# Designing an antibody against a Nemorhina BTB domain protein

The target is a BTB domain-containing protein from Nemorhina, possibly just one domain of it.

Target sequence: MHQQFILSRSCELTQASFDALNEMRKQNVLCDVTLLVNNMEIPGHKAVLASYSPYFCAMFTESQQDRIILQGVDPHALKLLIEYLYTSTLEINKENVVDLLTAANLLQLTDVRDACCDYLRTQ

Starting antibody Fv: VH: QVQLQESGPGLVQPSQSLSITCTVSGFSLKRYNLHWVRQSPGKGLEWLGVIDFLANTLYNAAFISRLSISKDNSKSQVFFKMNSLQTNDTAIYFCVRFPSRGDDSDYWGQGTLVTVSA VL: DVLMTQTPLSLPVSLGDQASISCRSSQTGKIVIDEPYVEWYLQKPGQSPKLLIYKNSNRASGVPDRFSGSGSGTDFTLKISRVEAADLGVYYCFQRIPPPYTFGGGTKLEIK

Folding the sequences together gives this model.
């Protein structure tokens, strides 16, 4: 009977893979989509966006859209949300909570929406 | 070959719930999104929602408070449930696979007529 | 959201005539697609809708070349160069980029 070896990665090593994807995003390496807001271009990876947003999942799996124009959202809040999708870390504060909520509703990121609502309720 | 088939109750009383099952064959629900569309004399074709290949859902805002879509990949079935039906919900209900990246074909079920009548 | 306005609502023709159906989009949502496009569906009596045209102008498999789609931006047109009996039914334009997906109101192509 053969001895079986199983290699498993820790949670920290899995996060390191997403940190590498986030660095690729920031350097526009292997990106396949650009979000445009107020002349700011935010590159990204469709697979990462679709894995967290059913809005993007429907859009990217059922059409070929490489440039998405967003209106009525704050560019800084959008950058924070996109980075959150890669890093799992988002700071919510008095200055950004309303802008984050607006952007999270647009992208249907329910965990961010709920966190922003909780922040507003307690502050 | 791709096929979709809806199975539903036909007649529903006002304020009751509607449940429809879409059974698919010829493709995997793990790879494709499945949509629901209805057709009524007053409103024509209306998109109701989608369950994506990851089992996440996106709903038309007009229905989000009373619509639930789920699926069982191993049974090749998608489940549509809508609560609090009224007479203006009388329609033919379709499950649909719209064109996707790499596949420019559409596939519709035959539709199931749901009549909401006291 | 994208609103699809389709005209005319009814289009009576004689067999052999040219037919033209218009669809106009207006984007009321905050997500705007840089190069939007529409699909055209035909629903024959007693049948489910079926795709005719995708990406504004590409004919689906098996669709005759007498069907042509055109347009860009917000204005889209479906033309049928020589109407046949098999073409009778209701035509829908359809937008599915971005979600939510929206249909035009339909155009019934019928004999005078």
């Amino acid at each position: 009977m053969h001895q079986q070896f199983i290699l498993s990665r820790s949670c920290e090593l899995t996060q390191a893979s997403f940190d590498a994807l986030n660095e690729m995003r920031k350097q526009n390496v292997l990106c396949d989509v650009t979000l445009l807001v107020n002349n700011m271009e935010i590159p990204g990876h469709k697979a990462v966006l679709a894995s967290y947003s059913p809005y993007f999942c429907a859009m990217f799996t059922e059409s070929q859209q490489d440039r998405i124009i967003l209106q009525g959202v704050d560019p800084h809040a959008l950058k924070l949300l996109i980075e959150y999708l890669y890093t799992s870390t988002l700071e919510i504060n008095k200055e950004n909570v309303v802008d984050l909520l607006t952007a999270a509703n647009l992208l249907q990121l329910t965990d961010v929406r709920d966190a922003c609502c909780d922040y507003l309720r307690t502050q | 070959q791709v096929q979709l088939q809806e199975s539903g109750p036909g007649l529903v009383q006002p304020s009751q719930s509607l449940s429809i099952t879409c059974t698919v064959s010829g493709f995997s629900l793990k790879r494709y999104n499945l949509h629901w569309v209805r057709q009524s004399p007053g409103k024509g074709l209306e998109w109701l929602g989608v369950i994506d290949f990851l089992a996440n859902t996106l709903y038309n805002a007009a229905f989000i408070s009373r619509l639930s879509i789920s699926k069982d990949n191993s049974k090749s079935q998608v489940f549509f449930k809508m609560n609090s039906l009224q007479t203006n919900d009388t329609a033919i209900y379709f499950c649909v696979r719209f064109p996707s990246r790499g596949d420019d074909s559409d596939y519709w079920g035959q539709g199931t007529l749901v009549t909401v009548s006291a | 959201d994208v609103l699809m306005t389709q005209t005319p609502l009814s289009l009576p023709v004689s067999l052999g005539d040219q037919a033209s159906i218009s669809c106009r989009s207006s984007q009321t949502g905050k997500i705007v697609i840089d190069e939007p496009y529409v699909e055209w569906y035909l629903q024959k009596p007693g049948q489910s809708p079926k795709l005719l045209i995708y990406k504004n102008s590409n004919r689906a498999s098996g669709v005759p070349d007498r069907f042509s789609g055109s347009g860009s931006g917000t204005d889209f047109t479906l033309k049928i160069s020589r109407v046949e009996a098999a073409d009778l039914g209701v035509y829908y334009c359809f937008q599915r980029i971005p979600p939510p997906y929206t249909f035009g109101g339909g155009t019934k192509l019928e004999i005078k």

The site spans the helical stretch around Y55 and E62, the following loop, the R67–L70 strand and nearby L106. Antibody residues carry H: (heavy) or L: (light) and are numbered sequentially along each chain; target residues have no prefix.

All structures and binding changes here are computed predictions, not measurements. Each candidate modifies the best design so far, called the incumbent.

## Candidate 1

H:N33, in CDR-H1, hydrogen-bonds to T61 and E62. Is H:N33P affinity-enhancing, affinity-reducing or neutral?

Result: Strongly affinity-reducing, by prediction, and the complex cannot be modelled confidently. Proline cannot donate hydrogen bonds and may distort the loop.

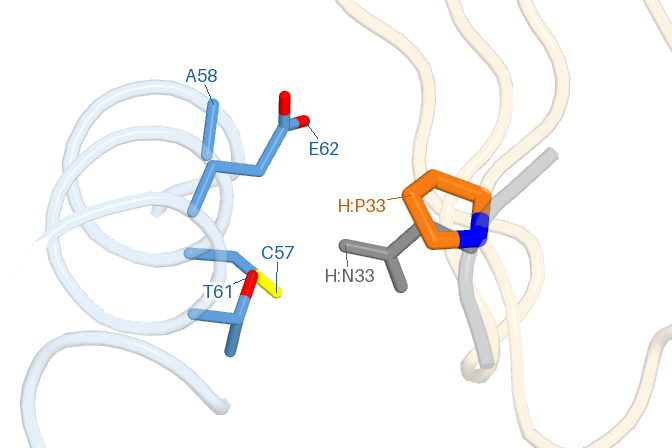
H:N33P beside C57, A58, T61 and E62, with the old side chain gray, the new orange and target residues blue. Only one of the repeated predictions is pictured each time, with dashes for its possible hydrogen bonds; only those that persist from model to model count as bonds in the text.

## Candidate 2

H:R101 (CDR-H3) contacts T61, S63 and Q64 near positively charged K46. L:I33 (CDR-L1) touches Q65 and I68, and L:I97 (CDR-L3) touches S63 and Q65. Are H:R101S, L:I33L and L:I97K together neutral?

Result: Yes, predicted binding holds, and the incumbent stays. Serine keeps the backbone bond to T61, leucine only grazes the target, and lysine hydrogen-bonds to Q65. Gains and losses may cancel.

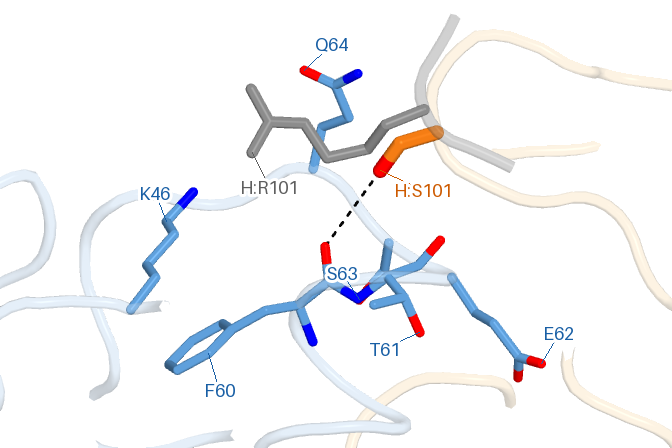
H:R101S with K46 and T61–Q64.

## Candidate 3

L:V32, in CDR-L1, pairs backbones with I69 and rests against I69 and Q71. Should we expect L:V32R to boost binding?

Result: Yes, a boost is predicted, making this the incumbent. The backbone bond survives but the side-chain packing disappears, so the contacts leave the gain unexplained.

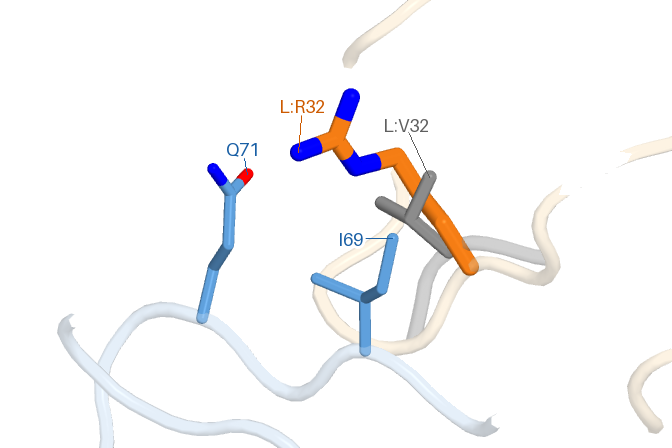
L:V32R with I69 and Q71.

## Candidate 4

L:P99, in CDR-L3, sits against Y55 and M59, its backbone hydrogen-bonded to Y55. Does L:P99A enhance affinity, reduce it or leave it alone?

Result: Predicted affinity falls sharply. Alanine still touches Y55 but loses the hydrogen bond and M59, while L:R96 releases the E62 backbone. The ring probably both fills this hydrophobic spot and shapes the loop.

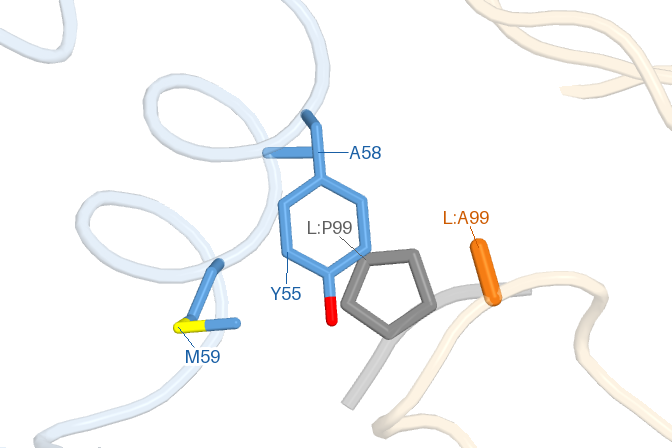
L:P99A with Y55, A58 and M59.

## Candidate 5

L:I33 lies against Q65. Is L:I33V a neutral change?

Result: No, it is predicted to be beneficial and becomes the incumbent. Valine touches M59 as well as Q65, and L:Y37 gains a hydrogen bond to the Q64 backbone. The smaller side chain may let CDR-L1 settle closer.

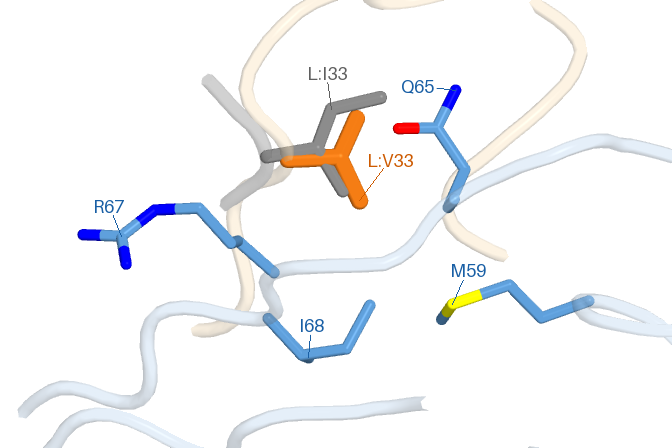
L:I33V with M59, Q65, R67 and I68.

## Candidate 6

H:D52 (CDR-H2) touches C57. In CDR-L1, L:D34 forms a salt bridge with R67, and L:Y37 contacts S63 and the Q64 backbone. Should H:D52T, L:D34E and L:Y37E together boost binding?

Result: Yes, a boost is computed, and all three carry forward. Threonine touches C57 and A58, L:E34 keeps the salt bridge, and L:E37 hydrogen-bonds to Q65. An uncharged residue may suit the largely nonpolar C57–A58 surface, but no replacement can be credited alone.

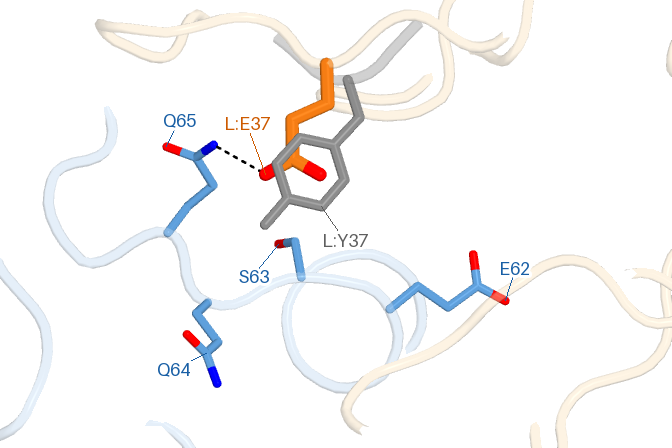
L:Y37E with E62–Q65.

## Candidate 7

L:K30 (CDR-L1) pairs backbones with Q71 and touches Q71 and L106. L:K55 (CDR-L2) makes no lasting contact, and L:P100 (CDR-L3) brushes Y55. How would you classify L:K30P, L:K55L and L:P100A together?

Result: Neutral in the prediction, so the incumbent stands. L:P30 retains the backbone bond and L106, leucine reaches Q64, and alanine sits clear. The lysine's charge at L:30 seems dispensable.

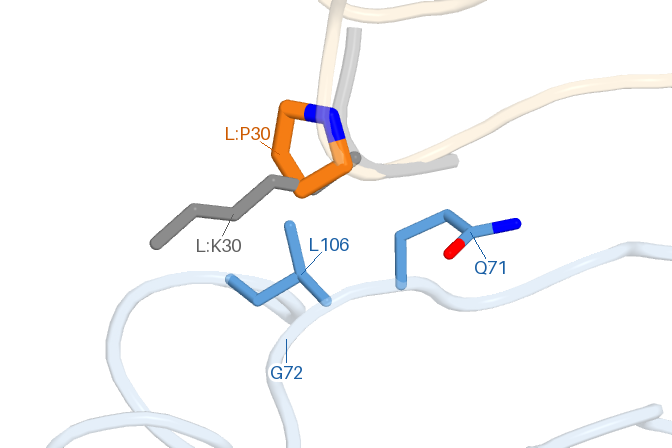
L:K30P with Q71, G72 and L106.

## Candidate 8

H:R101 lies along T61–Q64. L:R32 hydrogen-bonds to I69 and Q71, and the backbone of L:E35 (CDR-L1) to Q65. Is combining H:R101L, L:R32Q and L:E35N neutral?

Result: Yes, as modelled, and none is kept. Glutamine loses Q71, but the backbone bonds to T61, I69 and Q65 persist, which may explain the tolerance.

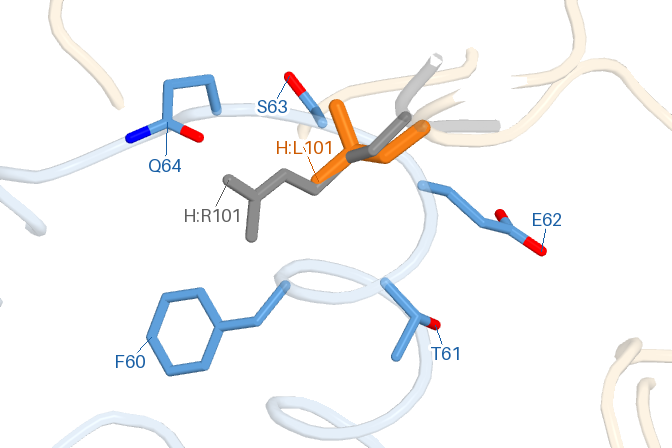
H:R101L with F60–Q64.

## Candidate 9

H:R101 pairs backbones with T61 and places its charge near K46. Should H:R101S alone boost binding?

Result: No, expect no change. Serine keeps the T61 bond and adds one to the S63 backbone. Relief from repulsion may offset its lost packing.

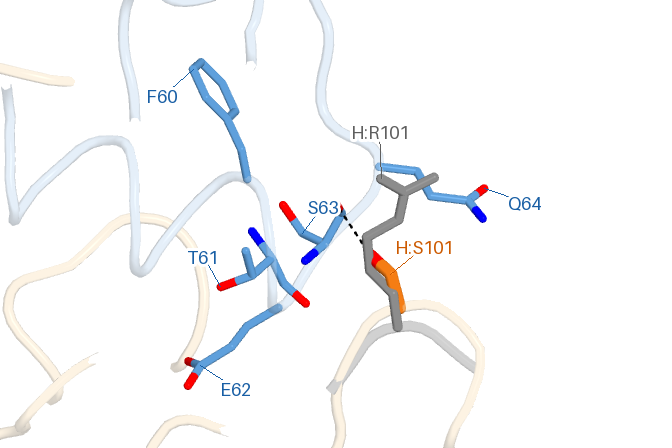
H:R101S with F60–Q64.

## Candidate 10

L:Y101, in CDR-L3, hydrogen-bonds to E62. Would L:Y101D raise, lower or preserve affinity?

Result: Predicted affinity is preserved, although aspartate loses the bond and brings negative charge near E62. The other partners of E62 may suffice.

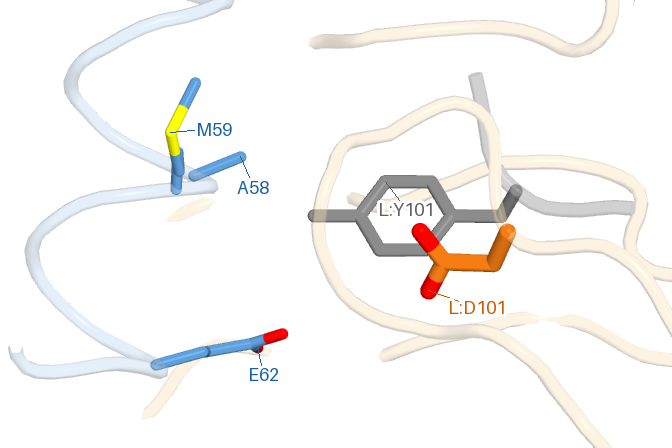
L:Y101D with A58, M59 and E62.

## Candidate 11

L:P98, in CDR-L3, only skims Y55 and M59. Is L:P98K neutral for binding?

Result: No, it is predicted to be detrimental. Lysine finds no stable partner, and contacts shift elsewhere, with L:R32 no longer packing against Q71. Its length or charge may unsettle the loops, though the contacts give no clear cause.

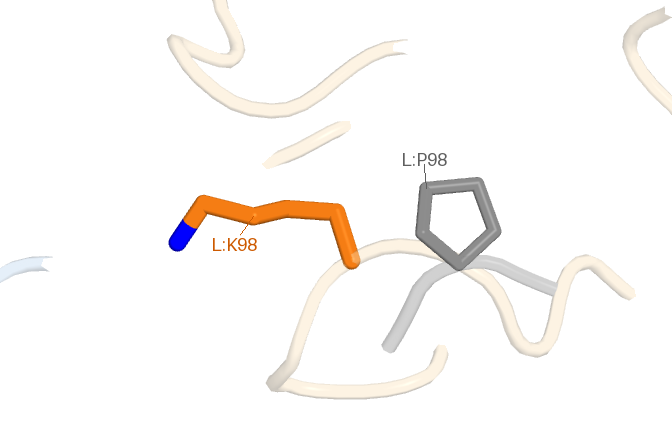
L:P98K, with the old binder laid onto the new pose and no target residue near enough to draw.

## Candidate 12

L:P100 makes glancing contact with Y55. Can we expect a boost from L:P100D?

Result: No, the prediction is essentially unchanged. Aspartate stays off the target, suggesting that this position contributes little.

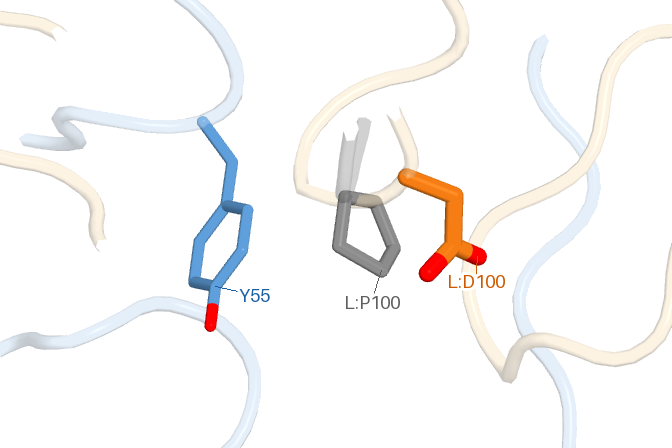
L:P100D with Y55.

## Candidate 13

L:P98 sits at the fringe of Y55 and M59. Is L:P98N enhancing, reducing or neutral?

Result: Neutral, by computation. Asparagine also lacks lasting contact, so lysine's penalty probably comes from its own side chain rather than from losing proline.

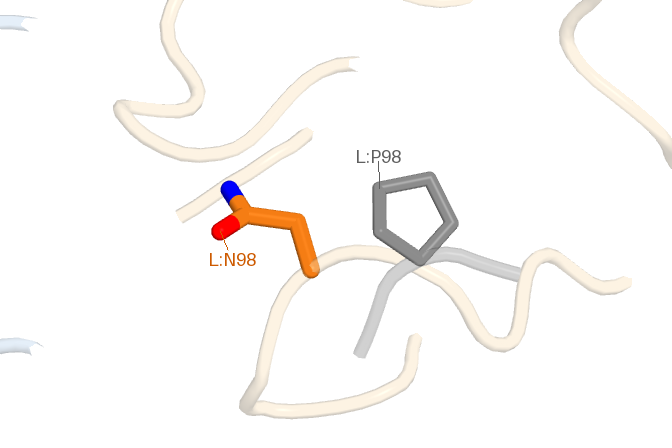
L:P98N, with the old binder overlaid on the new pose and no target residue within drawing range.

## Candidate 14

H:T52 nestles against C57 and A58. Is H:T52E neutral?

Result: No, modelled binding weakens. Glutamate adds contact with P54 and a hydrogen bond to the A58 backbone, but H:L54 loses C57. A long, charged side chain probably fits this surface poorly despite touching more of it.

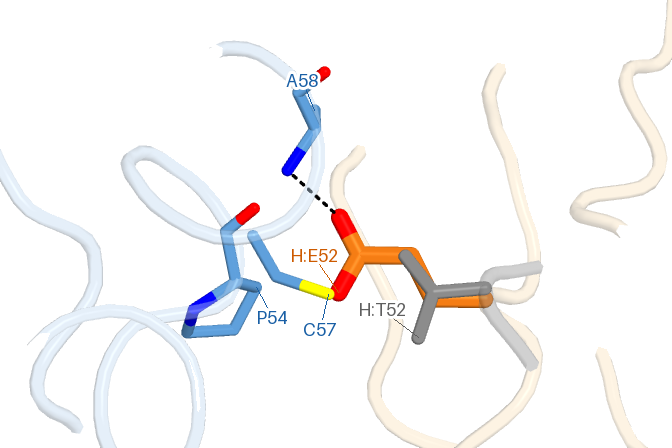
H:T52E with P54, C57 and A58.

## Candidate 15

L:R32 pairs backbones with I69 and hydrogen-bonds to Q71. Should L:R32L boost binding?

Result: No, expect about the same. Leucine keeps the backbone bond and leans on Q71, so positive charge is unlikely to explain arginine's earlier advantage over valine.

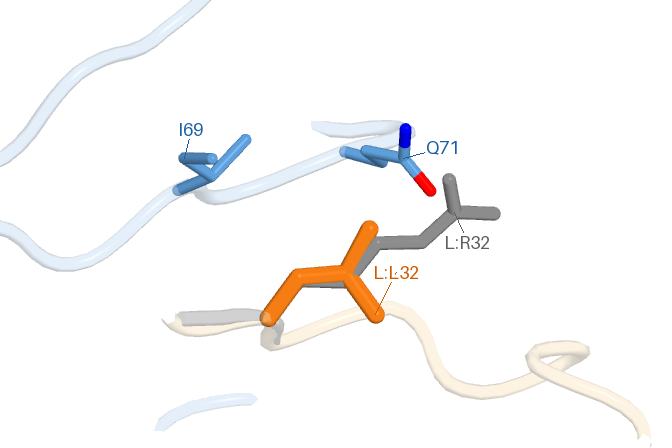
L:R32L with I69 and Q71.

## Candidate 16

H:T52 touches C57 and A58, L:I97 touches M59, E62, S63 and Q65, and L:P100 grazes Y55. Do H:T52Y, L:I97V and L:P100L together enhance, reduce or preserve affinity?

Result: A large reduction is predicted. Tyrosine trades C57 for E62, valine scarcely reaches M59, and leucine sits clear. H:N56 and H:L58 lose P54 and Y55, respectively. Crowding at H:52 and lost packing at L:97 are plausible causes, but neither is isolated.

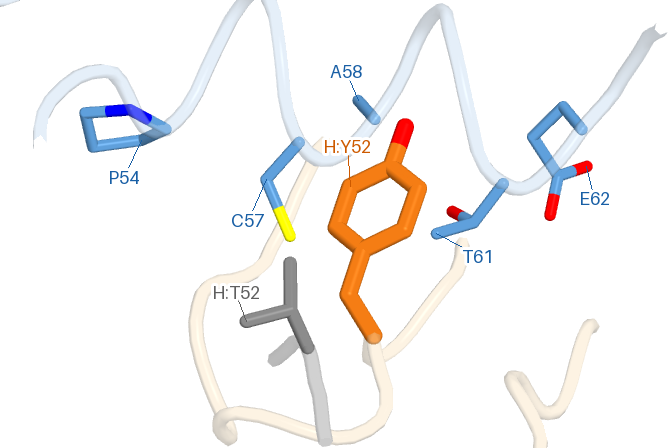
H:T52Y with P54, C57, A58, T61 and E62.

## Candidate 17

H:R101 runs along T61–Q64, close to K46. Is H:R101Y neutral?

Result: Yes, in the prediction. Tyrosine hydrogen-bonds to Q64 and, like serine and leucine, keeps the T61 backbone bond, which seems to matter more than the side chain.

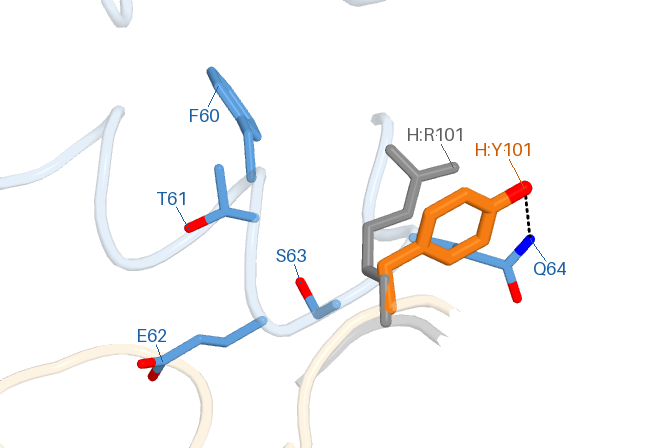
H:R101Y with F60–Q64.

## What this target wants

Candidate 6 is the overall best. It carries H:D52T, L:V32R, L:I33V, L:D34E and L:Y37E, has a confidently modelled interface, and is predicted to bind far better than the start.

Final sequence: VH: QVQLQESGPGLVQPSQSLSITCTVSGFSLKRYNLHWVRQSPGKGLEWLGVITFLANTLYNAAFISRLSISKDNSKSQVFFKMNSLQTNDTAIYFCVRFPSRGDDSDYWGQGTLVTVSA VL: DVLMTQTPLSLPVSLGDQASISCRSSQTGKIRVEEPEVEWYLQKPGQSPKLLIYKNSNRASGVPDRFSGSGSGTDFTLKISRVEAADLGVYYCFQRIPPPYTFGGGTKLEIK

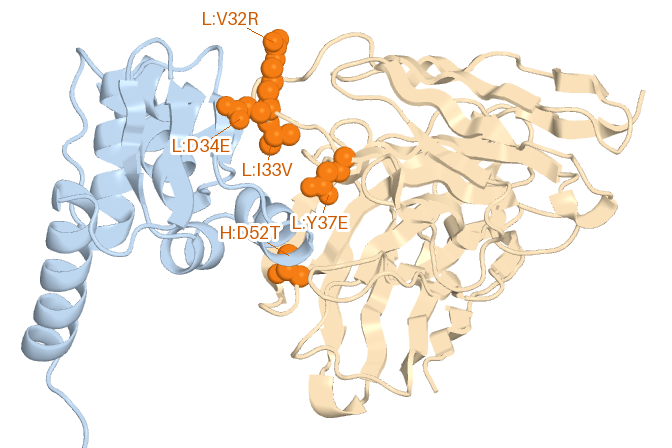
The whole final complex, with the target pale blue, the binder pale orange and changed side chains as orange spheres.

The predictions favor hydrogen-bond donors around E62, including H:N33 and H:H35, with a salt bridge from L:R96. Y55 and M59 suit proline at L:99, supported by hydrophobic L:I31 and L:I97. C57 and A58 appear to prefer a compact, uncharged residue at H:52.

Along the target's strand and flanking loops, the models favor backbone pairing through L:30 and L:32, arginine or leucine at L:32, and a small valine at L:33. The best design also has glutamates facing R67 and Q65. H:101 and L:100 tolerate varied side chains.

The predictions argue against proline at H:33, alanine at L:99, lysine at L:98, and glutamate or possibly other large residues at H:52.